# Mutating a minibinder against an ECF sigma factor

The binder covers a helical, partly hydrophobic face and a proline-rich loop of its target, an ECF-subfamily RNA polymerase sigma-70 factor from Bacteroidota.

Target sequence: MEKEFLQTINEHQGIIGKVCRMYCTEQADAEDLFQEIVLQLWKAWPRFNRQSKVSTWLYRISLNTAITGFRRSRTRPVFRPLGFDQDNYAEPPPQRMDLQYAPELQQAISTLNKFDKSLLLLYLDDKPYSEIAEILGLSVSNVGVKINRIKKRLKEILQP

Starting binder, with 64 residues and two helices: MDRKKARLISWYLRGFRALEEAYEEGGLSDKELRELKEQLEEAFYRGMERLEREEREEEERERQ

Backbone model:
């Protein structure tokens, strides 16, 4: 059970990273969101029945976690497993926070509410509208209307 | 308890990624990468086993 979960998350870790970079500007916030997403994925794993793609399931849980407004204070993980050889193994570095998009686009994205960020993230990830609708629980026509609105807003911000 | 398990999983995932990055940068041989990944996995399973044991012991106290 744990082995299959770890393999699945390792293979799709990029999804979690994209979500963290979309919703967080500081490294500590991104680390907190990452841990919360992992918690939600772990809790949901026993009920994941594979009727949807793994990527759809991962996006659904990761984005819902981010949108729900997780804003925990700076929690520092101090957990170390018993028996890990600290003398021969350096502690893994914190996950680095790099810009996902060009700076001007990144600034424009910061003006969007949390739900609109999710729409834009999936659109820029080249997801078809039907998949975006499935992930976010919207109709395909509603996805189209909302993405068009977001595109117009971003065009206005990015043009002088 | 669930938060402690999530912290252990997060620690494992970051460690796994760090080892792959070190390998891609040429800092680890194939053998070193394999050995360190095995050590990371073993530490994860020992940690999870400890957390699950603590959970069972807590449940037994609550039944008594």
């Amino acid at each position: 059970m744990e082995k299959e979960f770890l393999q699945t998350i390792n293979e799709h870790q990029g999804i979690i990273g994209k979500v963290c970079r979309m919703y967080c500007t500081e490294q500590a916030d991104a680390e907190d969101l990452f841990q919360e997403i992992v918690l939600q994925l772990w809790k949901a794993w026993p009920r994941f029945n594979r009727q949807s793609k793994v990527s759809t399931w991962l996006y659904r849980i990761s984005l819902n976690t981010a949108i729900t407004g997780f804003r925990r204070s700076r929690t520092r993980p101090v957990f170390r497993p018993l028996g890990f050889d600290q003398d021969n193994y350096a502690e893994p570095p914190p996950q680095r926070m790099d810009l996902q998009y060009a700076p001007e686009l990144q600034q424009a994205i910061s003006t969007l509410n949390k739900f609109d960020k999710s729409l834009l993230l999936l659109y820029l990830d080249d997801k078809p509208y039907s998949e975006i609708a499935e992930i976010l629980g919207l109709s395909v026509s509603n996805v189209g209307v909302k993405i068009n609105r977001i595109k117009k807003r971003l065009k206005e911000i990015l043009q002088p | 308890m669930d938060r402690k398990k999530a912290r252990l999983i997060s620690w494992y995932l970051r460690g796994f990624r760090a080892l792959e990055e070190a390998y891609e940068e040429g800092g680890l041989s194939d053998k070193e990468l394999r050995e360190l990944k095995e050590q990371l996995e073993e530490a994860f399973y020992r940690g999870m086993e400890r957390l699950e044991r603590e959970e069972r012991e807590e449940e037994e106290r609550e039944r008594q």

All structures and binding changes here are computed predictions, not laboratory measurements. Each mutant is made from and compared with the reference, the best design so far. Mutated residues always belong to the binder.

1. Leu8→Trp and Phe44→Asn change one residue in each helix, resting on target Pro81 and Leu6 respectively. The mutant ranks lower than the start. It cannot be placed reliably, so its contacts are unknown; crowding at position 8 or lost hydrophobic surface at 44 could be responsible.

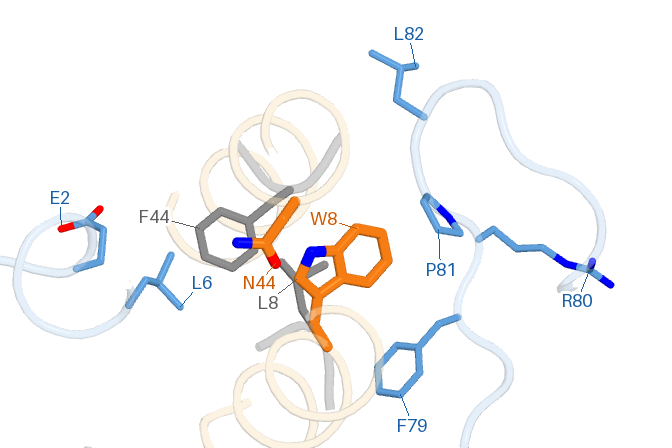
Leu8→Trp and Phe44→Asn near target Pro81 and Leu6, with old side chains gray, new ones orange and target residues blue. In every panel, a dashed line is a polar contact in that particular model; only those that persist from model to model count as bonds in the text.

2. Leu8→Met and Phe44→Ile revisit those neighbors of target Pro81 and Leu6. Binding is predicted to diminish, again with an uncertain pose. Hydrophobicity alone seems insufficient at one or both positions.

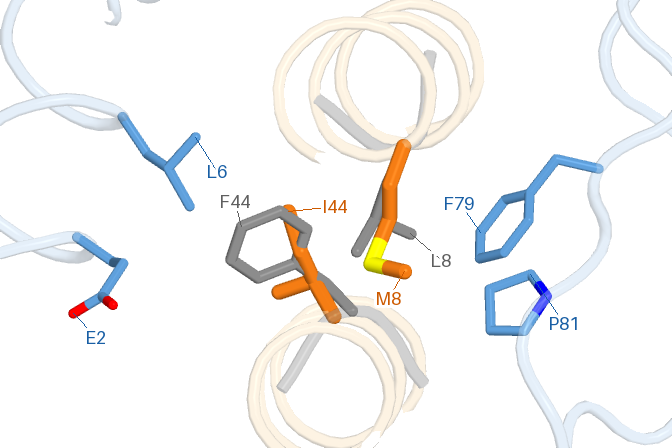
Leu8→Met and Phe44→Ile, overlaid on the reference pose near target Pro81 and Leu6.

3. Met48→Trp replaces a second-helix residue lying against target Trp42. This mutant is predicted to bind far better and becomes the reference. Trp48 touches target Trp42 and Glu2, while the first helix gains contacts with target Gln35, Val38 and Lys43. The broad, rigid indole probably covers this patch better than flexible methionine, helping to seat the whole binder.

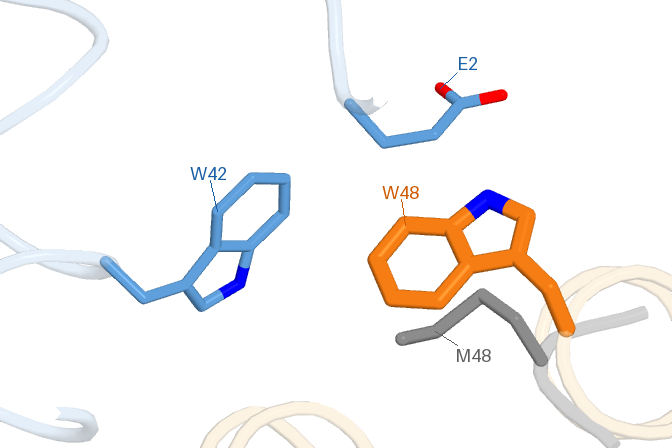
Met48→Trp beside target Glu2 and Trp42.

4. Tyr45→Phe removes the hydroxyl from a second-helix ring touching target Glu2. It scores far below the reference. Phe45 meets target Lys3 instead, and despite gains elsewhere, binder Asp2 and Ala6 lose target Lys43 and Val38. This charged patch may prefer a polar partner.

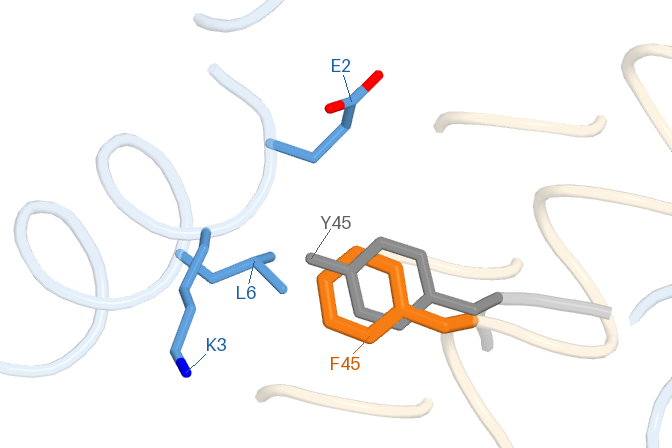
Tyr45→Phe near target Glu2, Lys3 and Leu6.

5. Leu40→Phe and Arg46→Ser alter the second helix, where leucine touches target Tyr89 and arginine hydrogen-bonds to the backbone of target Gly83. The pair is predicted to bind worse. Neither new residue holds a steady contact: serine is probably too short, and the ring may fit poorly against the loop.

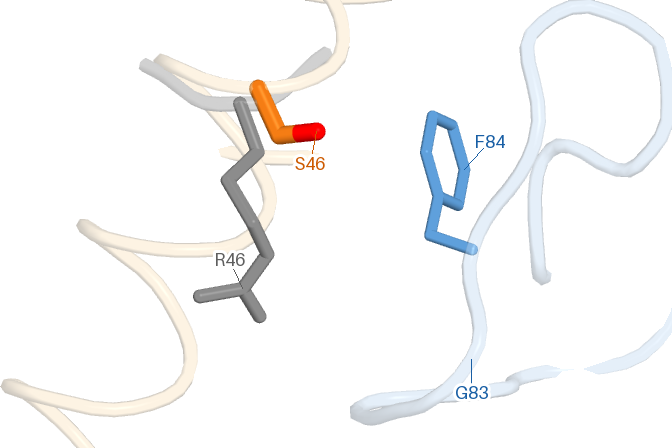
Arg46→Ser near target Gly83 and Phe84.

6. Gln39→Glu and Tyr45→Asp put acids at second-helix positions touching target Asn88 and Glu2. The ranking is essentially unchanged, and the reference stays. Asp45 forms a salt bridge with target Lys3, while Glu39 sits near the like-charged target Asp85, so attraction and repulsion may cancel.

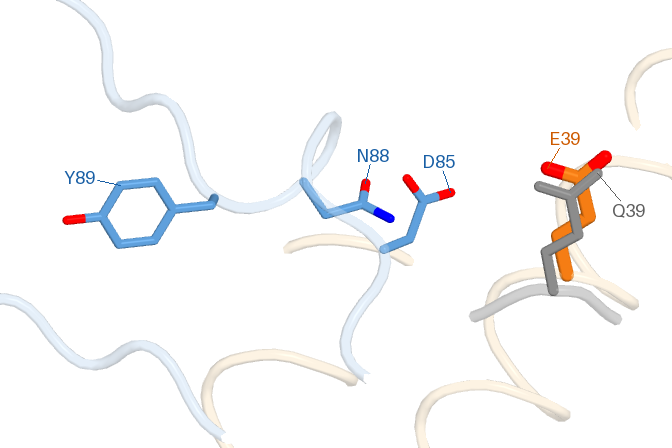
Gln39→Glu near target Asp85, Asn88 and Tyr89.

7. Ser10→Thr adds a methyl group to a first-helix residue that touches target Phe34 and hydrogen-bonds to target Gln35. It scores about level with the reference and is not kept. Threonine preserves both interactions, suggesting that either small hydroxyl side chain serves.

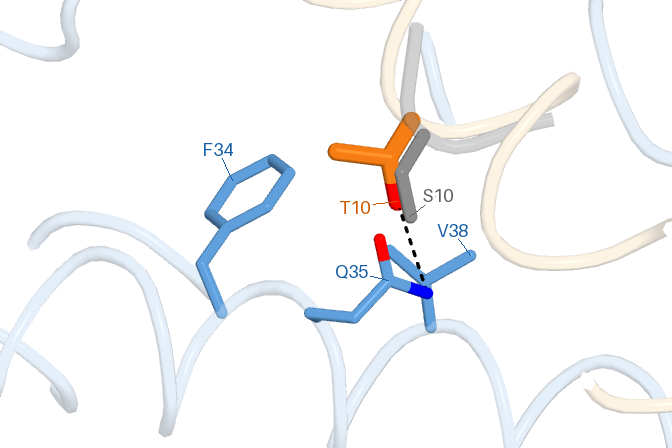
Ser10→Thr beside target Phe34, Gln35 and Val38.

8. Arg3→Met and Arg50→Trp replace a first-helix salt bridge partner of target Glu36 and a second-helix neighbor of target Leu82. The mutant ranks far lower. No dependable pose emerges; losing the salt bridge is a plausible cause, but the bulky tryptophan could also contribute.

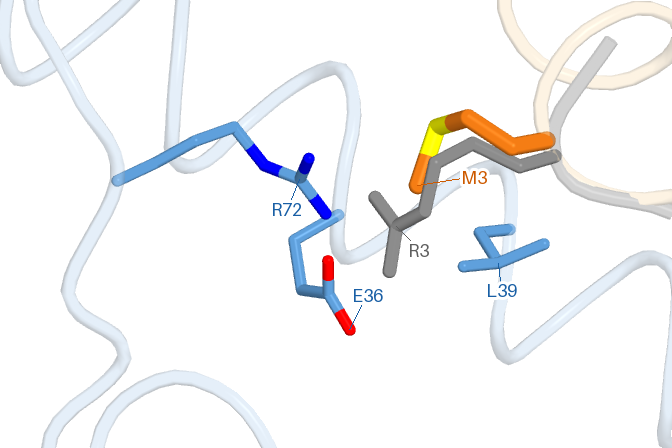
Arg3→Met near target Glu36, Leu39 and Arg72.

9. Phe44→Tyr and Tyr45→Asp change adjacent rings that rest on target Leu6 and Glu2. Together they are predicted to boost binding, and both enter the reference. Tyr44 keeps target Leu6 and adds Glu2, while Asp45 pairs with target Lys3. The gain may come from the new hydroxyl, or from having mutant 6's salt bridge without its accompanying repulsion.

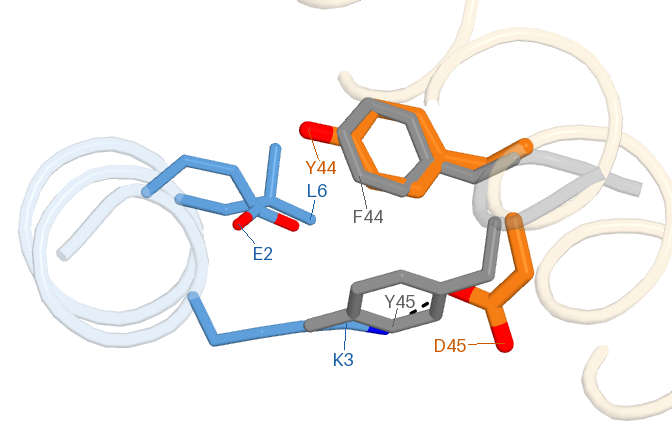
Phe44→Tyr and Tyr45→Asp beside target Glu2, Lys3 and Leu6.

10. Leu13→Ala shortens a first-helix side chain nestled among target Ile9, Asn10 and Phe34. The result is predicted to bind worse. Ala13 retains only a backbone hydrogen bond to target Gln13, and its methyl group probably leaves a hydrophobic gap.

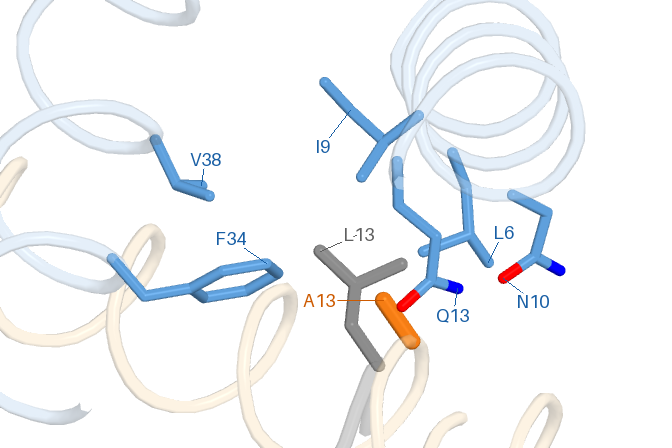
Leu13→Ala among target Ile9, Asn10, Gln13 and Phe34.

11. Leu8→Val and Arg50→Ile change residues now touching Phe79 and Leu82 in the target loop. Predicted binding holds about steady, and neither mutation is adopted. Both contacts survive, suggesting that these positions tolerate some change in side-chain shape.

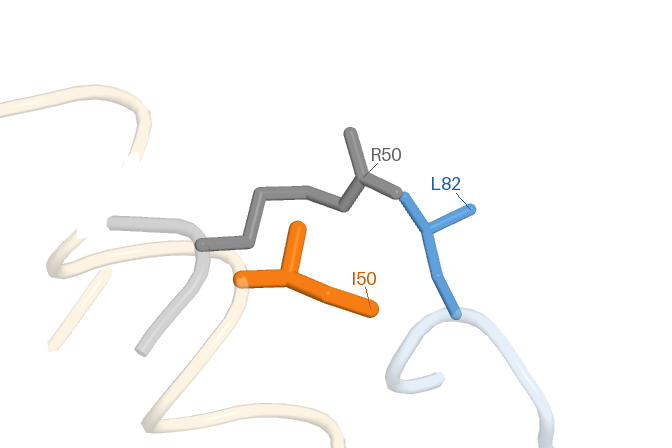
Arg50→Ile beside target Leu82.

12. Arg7→Tyr and Tyr12→Phe alter the first helix, where arginine lies against target Gln35 and Phe79, and tyrosine against target Leu6. The mutant scores above the reference and replaces it. Tyr7 keeps both partners and adds target Arg80, Pro81 and Phe84, while Phe12 stays on Leu6. A flat ring plausibly suits the loop's proline and aromatics, though neither mutation is tested alone.

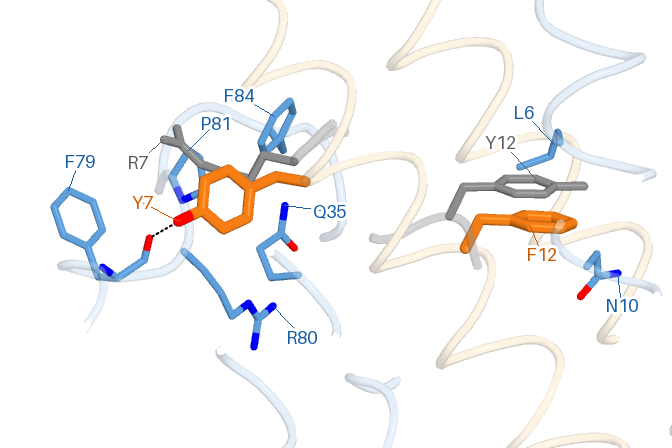
Arg7→Tyr and Tyr12→Phe with target Leu6, Gln35, Phe79, Pro81 and Phe84.

13. Ser10→Thr and Arg14→His change first-helix neighbors of target Phe34. The serine also contacts target Gln35 and Val38; the arginine touches target Pro92 and forms a salt bridge with target Glu31. This combination ranks lower. Thr10 loses target Val38, and His14 trades target Pro92 for Gln95, holding Glu31 by a hydrogen bond. Since threonine is tolerated in mutant 7, the lost charge is the likelier cause.

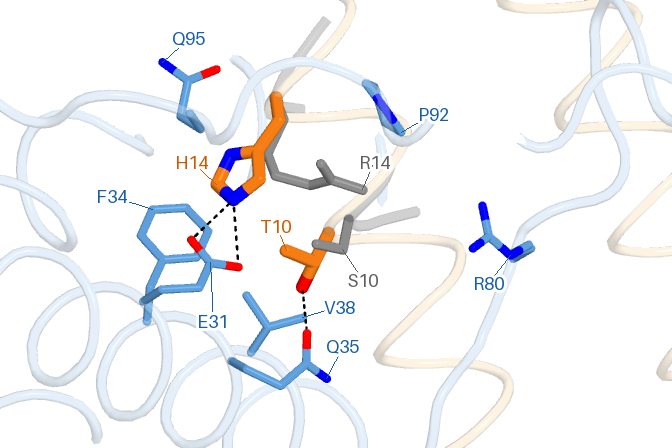
Ser10→Thr and Arg14→His near target Glu31, Phe34, Gln35 and Pro92.

14. Phe16→His replaces a first-helix ring on target Asn10, and Gln39→Glu changes a residue that now has no stable target partner. The pair is predicted to diminish binding. His16 still touches that asparagine and Glu39 remains unengaged, so the contacts do not explain the drop.

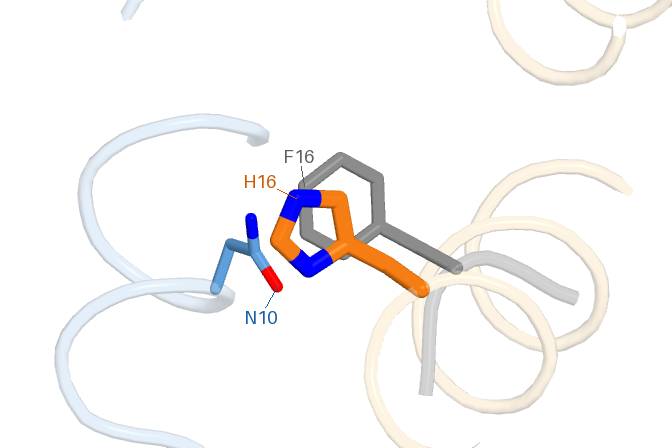
Phe16→His beside target Asn10.

15. Tyr7→Phe and Leu8→Lys alter two neighbors of target Phe84, the tyrosine also spanning target Gln35 and Phe79 through Pro81. The mutant scores below the reference. Phe7 keeps only target Gln35, and Lys8 just grazes target Asp85. Either the missing hydroxyl or the new charge may loosen the hold on the loop.

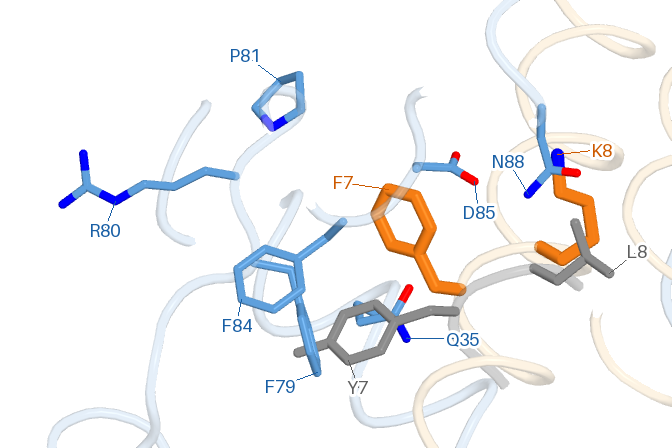
Tyr7→Phe and Leu8→Lys near target Gln35, Pro81, Phe84 and Asp85.

16. Lys4→Trp and Ala6→Trp sit early in the first helix, where lysine has no lasting target contact and alanine meets target Val38 and Leu39. This design is predicted to bind far worse. Its placement is uncertain, but a tryptophan in alanine's space would plausibly collide with the target helix.

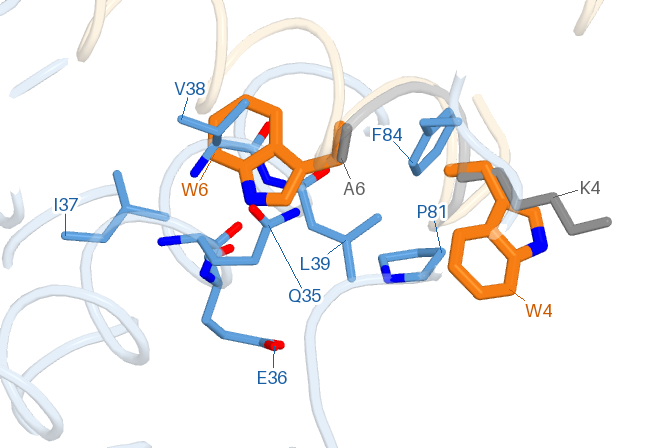
Lys4→Trp and Ala6→Trp, overlaid on the reference pose near target Val38, Leu39 and Pro81.

17. Lys5→Arg changes a first-helix neighbor of target Trp42, and Leu51→Val a second-helix residue without a steady target partner. The mutant ranks lower. Arg5 still meets the tryptophan and Val51 stays unengaged, but binder Ile9 and Arg14 lose target Trp42 and Phe34, hinting at an indirect shift in seating.

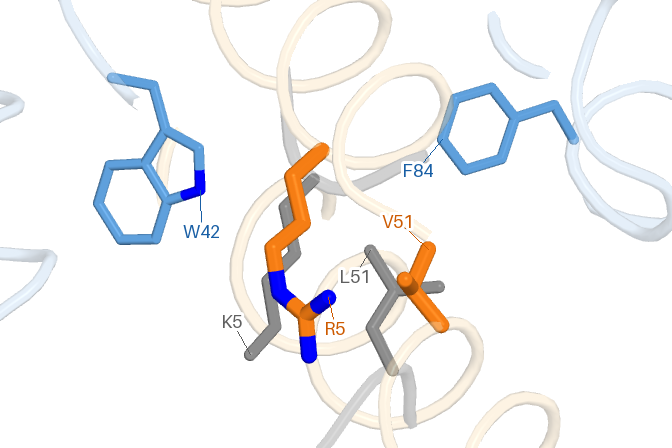
Lys5→Arg and Leu51→Val with target Trp42 and Phe84.

18. Arg14→His, now alone, replaces the arginine that pairs with target Glu31 and lies along target Phe34 and Pro92. It scores far below the reference. His14 keeps both nonpolar contacts but loses the salt bridge, probably because histidine is shorter and mostly neutral. The hydrogen bond to target Glu31 in mutant 13 may explain the milder drop there.

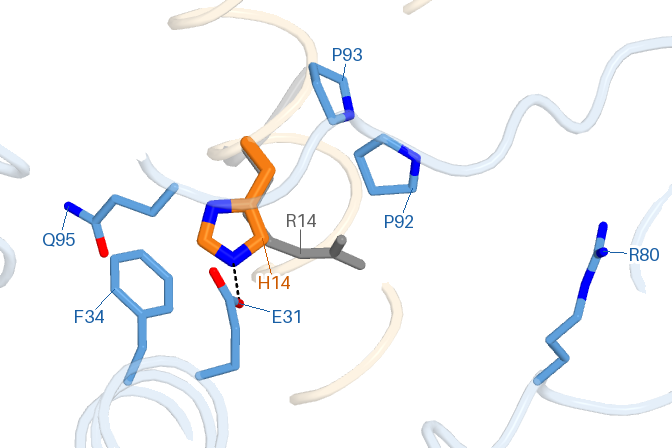
Arg14→His near target Glu31, Phe34 and Pro92.

The best design is mutant 12, carrying Arg7→Tyr, Tyr12→Phe, Phe44→Tyr, Tyr45→Asp and Met48→Trp. It is predicted to bind far better than the start, with a confidently modelled interface.

Final sequence: MDRKKAYLISWFLRGFRALEEAYEEGGLSDKELRELKEQLEEAYDRGWERLEREEREEEERERQ

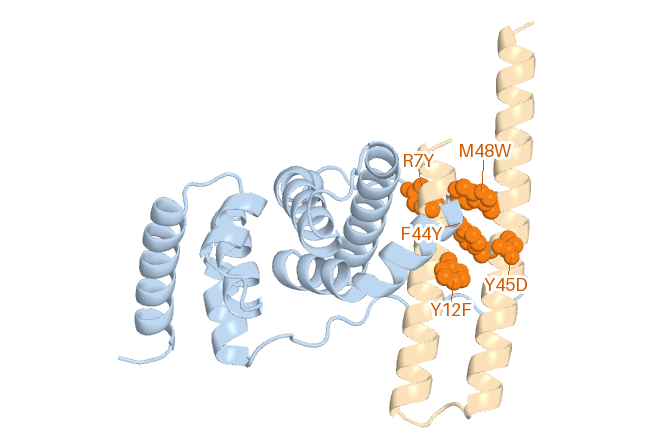
The final complex, with the target pale blue, the binder pale orange and side chains that differ from the start as orange spheres.

On the binder's first helix, the predictions favor a substantial hydrophobic residue, Leu13, against target Ile9 and Phe34, and a long cation, Arg14, reaching target Glu31. Binder Ile9, never mutated, sits in the hydrophobic center, and position 10 accepts serine or threonine beside target Gln35. On the second helix, they favor Trp48 against target Trp42, the clearest single gain, and a polar residue at 45, such as aspartate facing target Lys3.

Paired mutations give more tentative support to binder Tyr7 against the loop, Phe12 and Tyr44 around target Leu6, Arg3 opposite target Glu36, and a small residue at position 6. The predictions argue against trimming binder Leu13, replacing Arg14 with histidine or putting phenylalanine at 45, and less certainly against adding bulk at 6 or removing the charge at 3.